# Substitutions in a nanobody modelled against divalent cation tolerance protein

The target was divalent cation tolerance protein: MTSDISPSAWLTVLTTTDAADKAEHLARGAVQARHAACAQINGPVTSVYRWKGEIETAQEWQILFKTSEGRYPELEAWLLGAHDYDTPEVIATPVVRGSAGYLAWMEQETAG

The starting nanobody, numbered sequentially along its chain, was: EVQLVESGGGVVQPGGSLRLSCAASGFISSHHYLSWVRQAPGKGPEWVSSIRWSDGRTLYADSVKGRFTISRDNSKNTLYLQMNSLRPEDTALYYCAKETRYGEIADYSSQGTLVTVSS

Structure prediction before any mutation:
Amino acid sequence: MTSDISPSAWLTVLTTTDAADKAEHLARGAVQARHAACAQINGPVTSVYRWKGEIETAQEWQILFKTSEGRYPELEAWLLGAHDYDTPEVIATPVVRGSAGYLAWMEQETAG
Amino acid sequence: EVQLVESGGGVVQPGGSLRLSCAASGFISSHHYLSWVRQAPGKGPEWVSSIRWSDGRTLYADSVKGRFTISRDNSKNTLYLQMNSLRPEDTALYYCAKETRYGEIADYSSQGTLVTVSS
């Protein structure tokens, strides 16, 4: 028996910022407020994008949050308010499978 | 809310030079570009030049390459445009703008500074 039609109860949420200390502030604040169970910071990464006809590169730091579908609106609102980009990257990917113990921990840490 | 104030326009002969300034207040992140945009009488706005605030990466419209130089002074939070070898077609109202890398204008000046190039 599978639950392959149901929306995921769990999400990973990605954002980026332009400094390691800003990434730490975003990560710590979200976890402290229980908007996410945890956050992983990765960087530096190279971002590549087009601007005014040119290919640009920039150094950034990624933050990957693990959270519940139910907490996503609070996480998004907090990130949009705390982030210093005018239009920050805030995108979610559904968790399609996870170990039972880890998912139970995520539920416990996003209860509130 | 206006956070950008430009100055430095004036009347100059062809071949002359002017330096425009744009004083920025408020926050400028690494993903902001500060830009000069100009609007000649009876025409739509034309992008002139941008500088990425974090590292000083510059970009220019083809019409001004080699003649104009954009720069910034982080300590004064100020954007500059050095305009050399001015031509009558450079006559326009010049604005500065804060743009995101997604092409959104976050802030721009509302008044502009007039540059007139005439003999």
């Amino acid at each position: 028996m599978t639950s392959d039609i149901s929306p995921s109860a769990w999400l990973t949420v990605l954002t980026t910022t332009d400094a390691a200390d800003k990434a730490e502030h975003l990560a710590r604040g979200a976890v402290q407020a229980r908007h996410a169970a945890c956050a992983q910071i990765n960087g530096p990464v190279t971002s590549v994008y087009r601007w005014k006809g040119e290919i640009e590169t920039a150094q950034e730091w990624q933050i990957l949050f693990k959270t519940s579908e139910g907490r996503y609106p609070e996480l998004e609102a907090w990130l949009l308010g705390a982030h210093d980009y005018d239009t920050p990257e805030v995108i979610a990917t559904p968790v399609v499978r996870g170990s039972a113990g880890y998912l139970a921990w995520m539920e416990q840490e996003t209860a509130g | 809310e206006v956070q950008l104030v430009e100055s430095g326009g004036g009347v100059v002969q062809p071949g002359g030079s002017l330096r425009l300034s744009c004083a920025a207040s408020g926050f400028i992140s690494s993903h902001h570009y500060l830009s000069w945009v100009r609007q000649a009488p009876g025409k739509g706005p034309e992008w002139v030049s941008s500088i990425r605030w974090s590292d000083g990466r510059t970009l220019y419209a083809d019409s001004v390459k080699g003649r104009f130089t954009i720069s910034r002074d982080n300590s004064k939070n100020t954007l500059y445009l050095q305009m050399n070898s001015l031509r009558p077609e450079d006559t326009a109202l010049y604005y500065c703008a804060k743009e995101t890398r997604y092409g959104e204008i976050a802030d721009y000046s509302s008044q502009g500074t007039l540059v007139t190039v005439s003999s």

All structures and changes in binding described here came from computation, not experiment.

1. The R52E/R57Q variant was expected to bind less tightly than the starting design. Both binder arginines had formed salt bridges with E56, on a target strand, and R52 had also hydrogen-bonded to the target's Y49 and T57 backbone. The variant could not be placed reliably, plausibly because an acid now faced an acid. The starting design remained the incumbent.

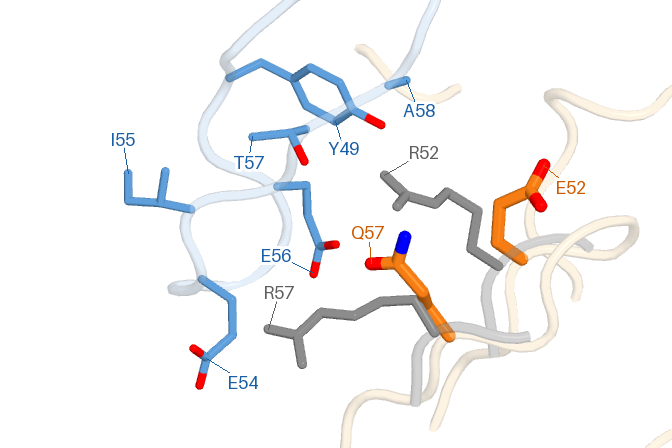
R52E and R57Q are shown with target Y49, E56 and T57, with old side chains gray, new ones orange and target residues blue. In every panel, a dashed line is a polar contact in that particular model; the text goes by what most predictions agree on, which may be fewer bonds.

2. The main point about T100S/E104I/I105S was that it strengthened the predicted interaction. The binder shifted, and its residue 100 left target D86 to lie against Y85 and make a backbone hydrogen bond to W51. Binder I104 replaced the glutamate's hydrogen bond to target T87 with backbone pairing at D86, while the previously unengaged position 105 met target Y85. Binder F27 lost target D84, but binder R101 gained a salt bridge to target E89. Removing an acid beside this acidic loop may have helped, although no substitution was tested alone. All three were carried forward.

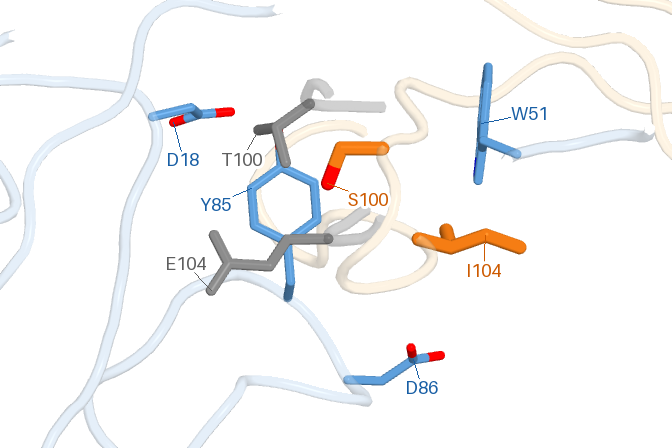
T100S and E104I are shown with target W51, Y85 and D86.

3. Modelled with the target, the R101F/Y102R variant seemed a weaker binder. Phenylalanine at 101 kept contact with target Y49 but gave up the salt bridges to E60 and E89. Binder Y102 had nestled among target T16, T17, E60, Y85, P88 and E89, pairing its backbone with T87; in the shifted complex, arginine offered only a salt bridge to E60. The order of charge and ring apparently mattered, and the incumbent stayed.

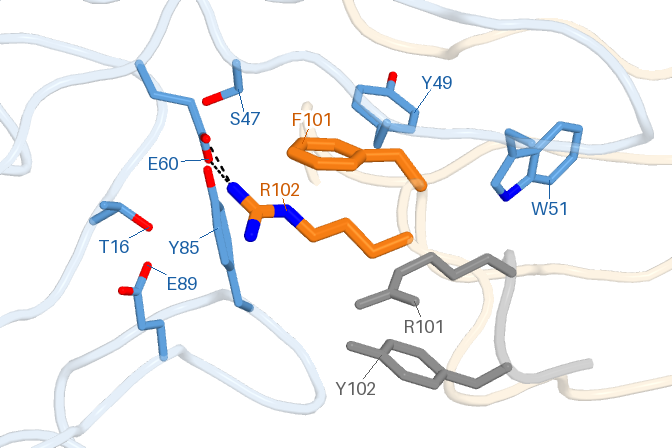
R101F and Y102R appear beside target Y49, E60, Y85 and E89.

4. The H31N/Y102I variant was predicted to hold the target less tightly than the incumbent and was dropped. As the binder moved, its residue 31 traded target D18 for Y85. Isoleucine at 102 touched only target T87, suggesting that a smaller, branched side chain could not fill the space occupied by the ring.

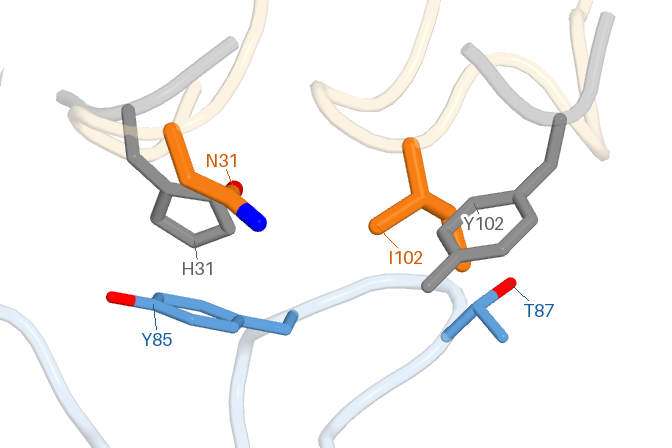
H31N and Y102I are drawn with target Y85 and T87.

5. The computed effect of S50L/R101M/Y102N was to weaken the interaction greatly. Binder S50 had merely grazed target W51, but the other substitutions removed the charge that engaged target E60 and E89 and the ring that lay beside them. Those losses were the likelier cause, though no dependable complex emerged to confirm it. The incumbent stood.

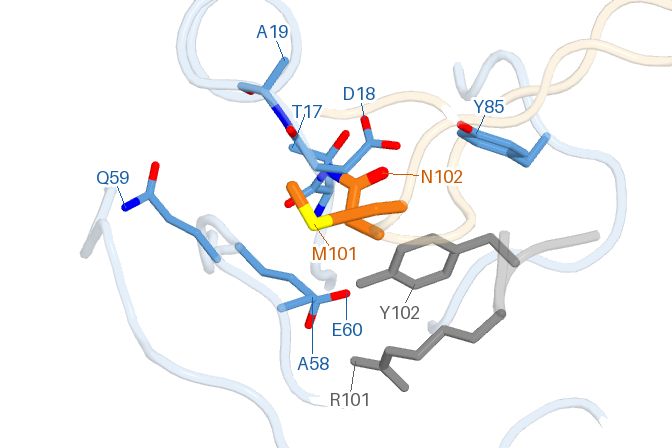
R101M and Y102N are shown near target T17, E60 and Y85.

6. In its modelled complex, the L34M/Y102F/A106L variant appeared to be a stronger binder. Binder F102 lost the hydroxyl's hydrogen bond to target E60 but kept the ring's packing and the backbone pairing, so the hydroxyl seemed dispensable. Binder L106 retained alanine's backbone bond to target D84 and added contact along D84, Y85 and D86. Binder position 34 made no lasting contact before or after. The leucine's added surface was a plausible source of the gain, but was not isolated. This variant became the incumbent.

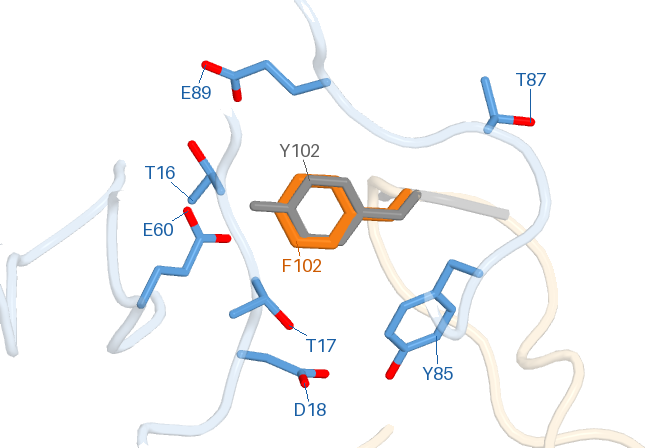
Y102F is shown among target T16, T17, E60, Y85, T87 and E89.

7. The L106V/D107Y variant was expected to bind less tightly and was not kept. Tyrosine at 107 replaced a like-charge encounter with target D84 by packing against it. Valine at 106, however, scarcely reached D84, losing leucine's backbone bond and its contact with target Y85 and D86. Binder S100 also lost its bond to target W51. These losses probably outweighed any relief of repulsion.

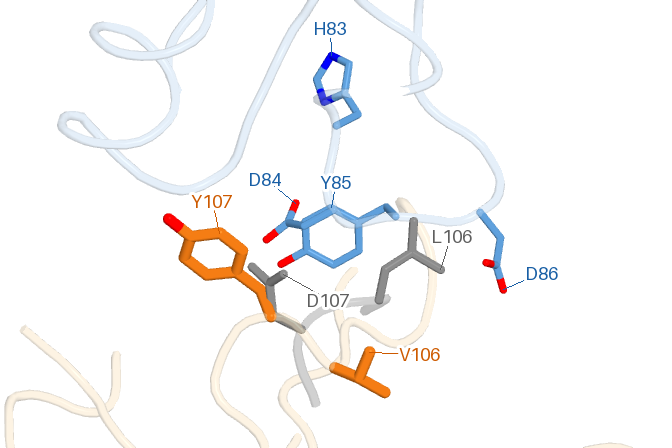
L106V and D107Y appear alongside target H83, D84, Y85 and D86.

8. The finding for S100T/I104T/S105I was a much weaker predicted interaction, with no credible placement of the binder. Its serines at 100 and 105 had both rested against target Y85, and its I104 backbone had bonded to target D86. Branched replacements for the serines may have crowded the arrangement adopted in round 2. The incumbent was retained.

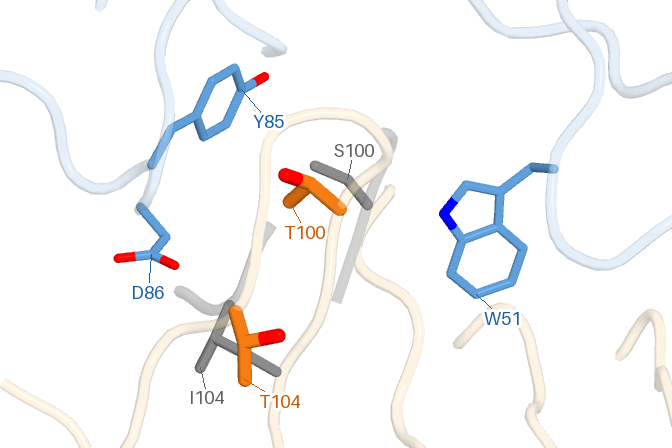
S100T and I104T are drawn with target W51, Y85 and D86.

9. The H31N/D107N variant, modelled on the target, seemed a stronger binder. Neither residue at binder position 31 made a steady contact here. Binder D107 had held a negative charge near target D84, whereas asparagine, similar in size but neutral, just brushed it. Relief of that repulsion, this time with binder L106 intact, was the simplest inference. Both substitutions were carried forward.

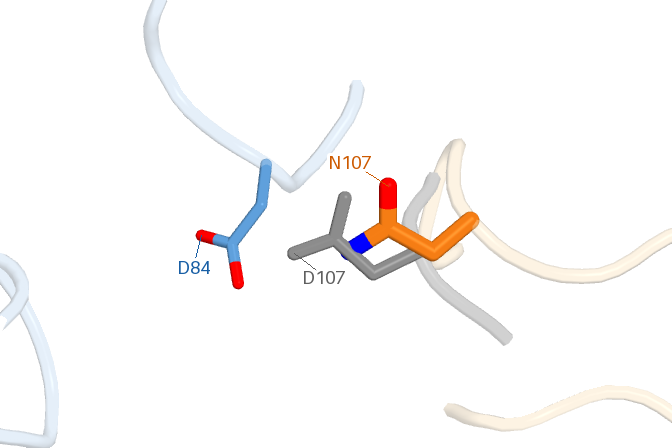
D107N is shown beside target D84.

10. The S29G/H32D/R52K variant was predicted to bind more tightly than the incumbent and replaced it. Binder H32 had hydrogen-bonded to target D18 and Y85, and binder R52 had formed a salt bridge with target E56. Neither replacement kept a steady contact, and position 29 had none in either form. The contacts did not explain the gain.

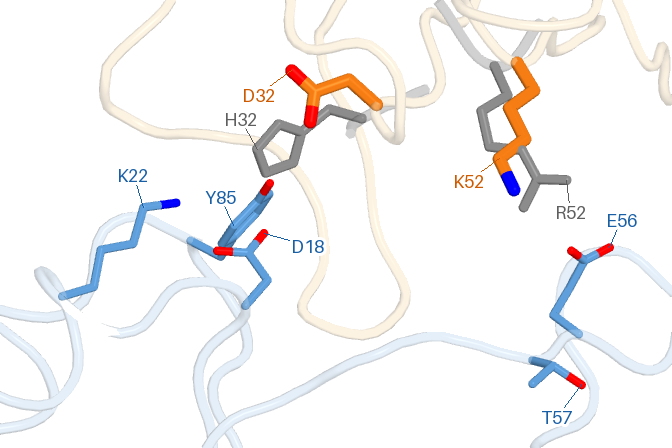
H32D and R52K appear with target D18, E56 and Y85.

11. The thing to know about E99R/S100G/R101T was that it sharply weakened the computed interaction. Binder E99 had lain against target W51 and paired with target K52, so arginine reversed a complementary charge. Threonine removed the charge that bridged to target E60 and E89, and glycine may have loosened the binder's loop. No trustworthy structure resulted, and the variant was discarded.

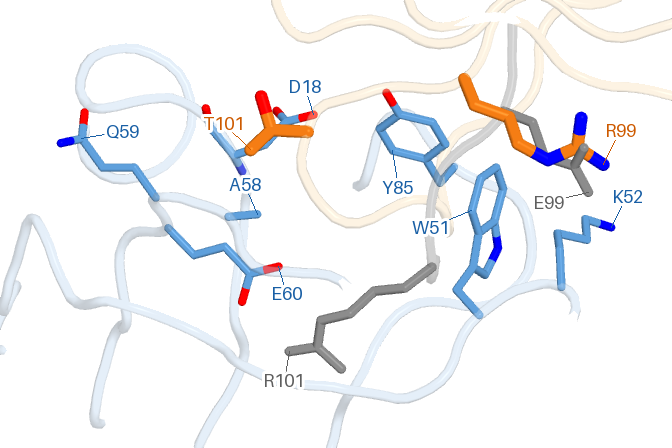
E99R and R101T are shown with target W51, K52 and E60.

12. When modelled with the target, the R101K/I104V/S105T variant looked a far weaker binder and found no reliable orientation. Each substitution was conservative, yet lysine lacks the broad, flat group with which arginine could span target E60 and E89. The other changes may have disturbed the fit at target Y85 and D86. Their effects could not be separated, and none was kept.

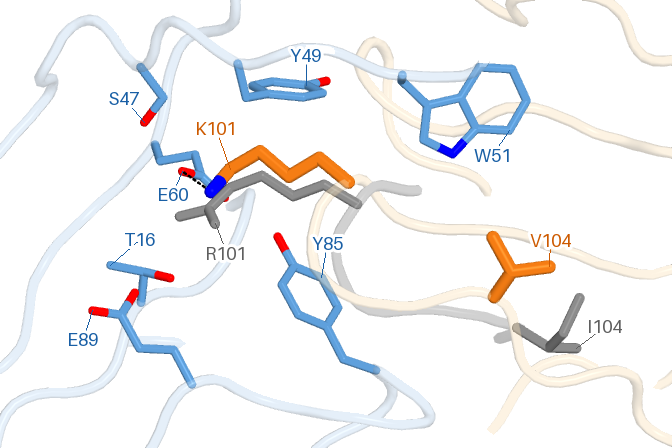
R101K and I104V are drawn near target Y49, E60, Y85 and E89.

13. The Y33H/L106I variant was expected to bind less tightly, leaving the incumbent in place. Binder H33 still touched target W51 but lacked tyrosine's hydrogen bond to target E56. Binder I106 preserved leucine's contacts, and binder F102 gained one with target H83. The missing hydrogen bond was the visible loss, although a cost from branching at 106 could not be excluded.

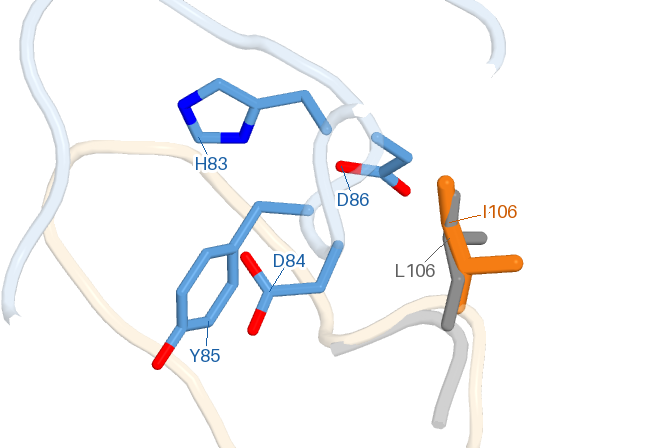
L106I is shown with target H83, D84, Y85 and D86.

14. The predicted consequence of Y33W/S50L/R101H was a much weaker interaction. Binder W33 touched target W51 and E56 without the former hydrogen bond, and binder L50 made fuller contact than serine with target W51 and K52. Histidine at 101, shorter and mostly neutral, hydrogen-bonded to target E60 in place of the salt bridges to E60 and E89. Binder L59 also lost target W51 and K52. Added bulk apparently could not repay these losses, and the incumbent stayed.

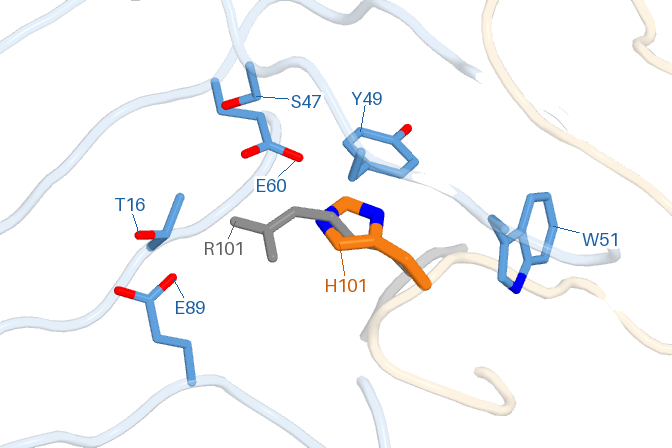
R101H appears among target Y49, W51, E60 and E89.

15. The R101K/F102Y/N107G variant seemed, on modelling, a far weaker binder and was set aside without a convincing complex. Tyrosine had fitted at binder position 102 earlier, and binder N107 had only skimmed target D84. Suspicion therefore fell on lysine at 101, shared with round 12, though glycine's flexibility may have contributed.

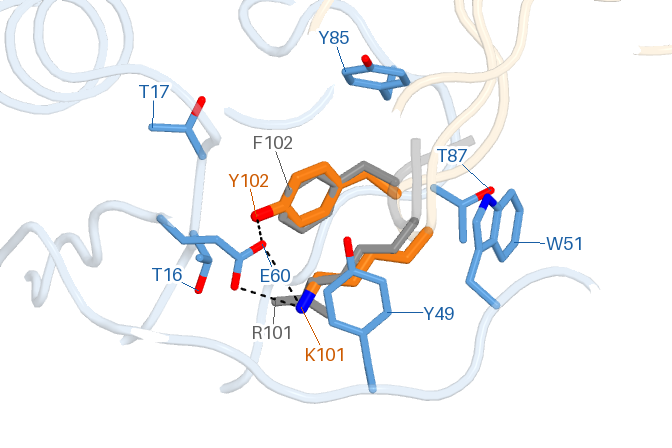
R101K and F102Y are shown with target T16, Y49, E60 and Y85.

16. The R57A/S100G/I104L variant was predicted to bind much less tightly than the incumbent and was not adopted. Alanine could not reproduce binder R57's salt bridges to target E54 and E56, while the other substitutions altered residues whose backbones had bonded to target W51 and D86. With the bound geometry unresolved, lost charge pairing and a changed loop shape both remained possible causes.

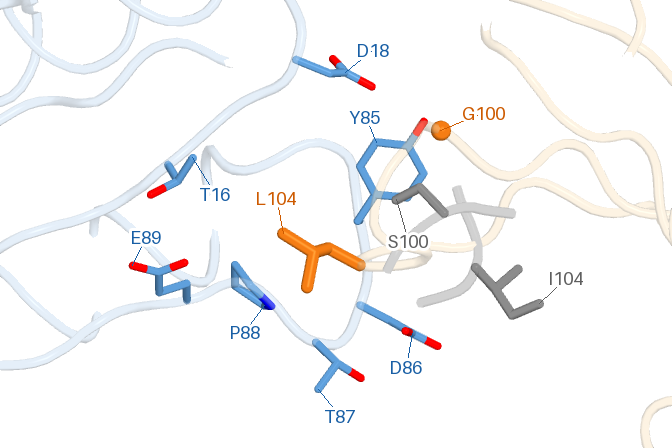
S100G and I104L are drawn with target Y85, D86 and T87.

17. The essential result for S100T/S105I/N107G was a greatly weakened predicted interaction, and the incumbent stood. As in round 8, branched residues replaced the binder serines lying against target Y85, and no dependable complex was found. Binder I104 was untouched this time, which supported the inference that small residues suited at least one of these positions, although N107G complicated the comparison.

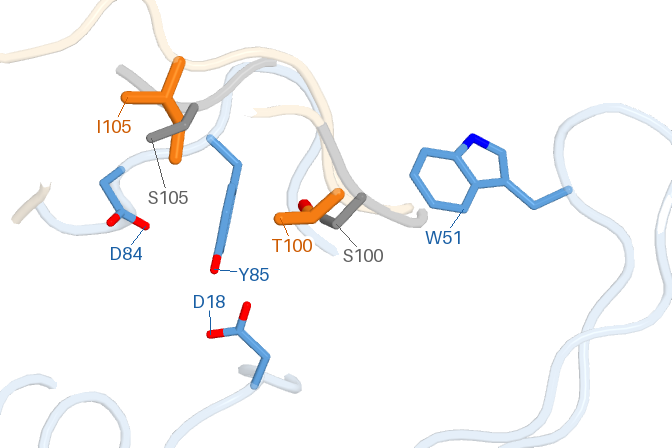
S100T and S105I appear beside target W51, D84 and Y85.

The best design overall was the incumbent from round 10: EVQLVESGGGVVQPGGSLRLSCAASGFIGSNDYMSWVRQAPGKGPEWVSSIKWSDGRTLYADSVKGRFTISRDNSKNTLYLQMNSLRPEDTALYYCAKESRFGISLNYSSQGTLVTVSS

It carried S29G, H31N, H32D, L34M, R52K, T100S, Y102F, E104I, I105S, A106L and D107N. Its predicted binding was far better than that of the starting design, and its interface was modelled with moderate confidence.

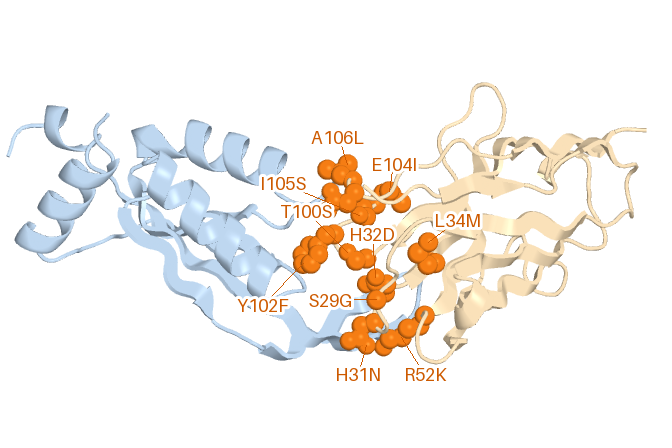
The whole final complex is shown with the target pale blue, the binder pale orange and side chains that differ from the start as orange spheres.

The predictions favored a binder whose residues 99 to 106 carried most of the interface, with the backbones of 102, 104 and 106 paired to the target's loop at T87, D86 and D84. The preferred side chains were glutamate at 99 for target K52, arginine at 101 for target E60 and E89, an aromatic ring at 102, small serines at 100 and 105 against target Y85, isoleucine at 104 and leucine at 106. Neutral asparagine suited position 107, near target D84. In a second patch, binder Y33, W47 and L59 covered target W51 and K52, while the binder's Y33 hydroxyl met target E56 and its R57 paired with target E54 and E56.

Because substitutions came in groups, these preferences remained inferences. With that caution, the predictions argued against replacing binder R101, even with lysine, removing the ring at 102, putting branched residues at 100 and 105, shortening L106, giving up the polar groups of Y33 and R57, or placing acids at 104 and 107 beside the target's acidic loop.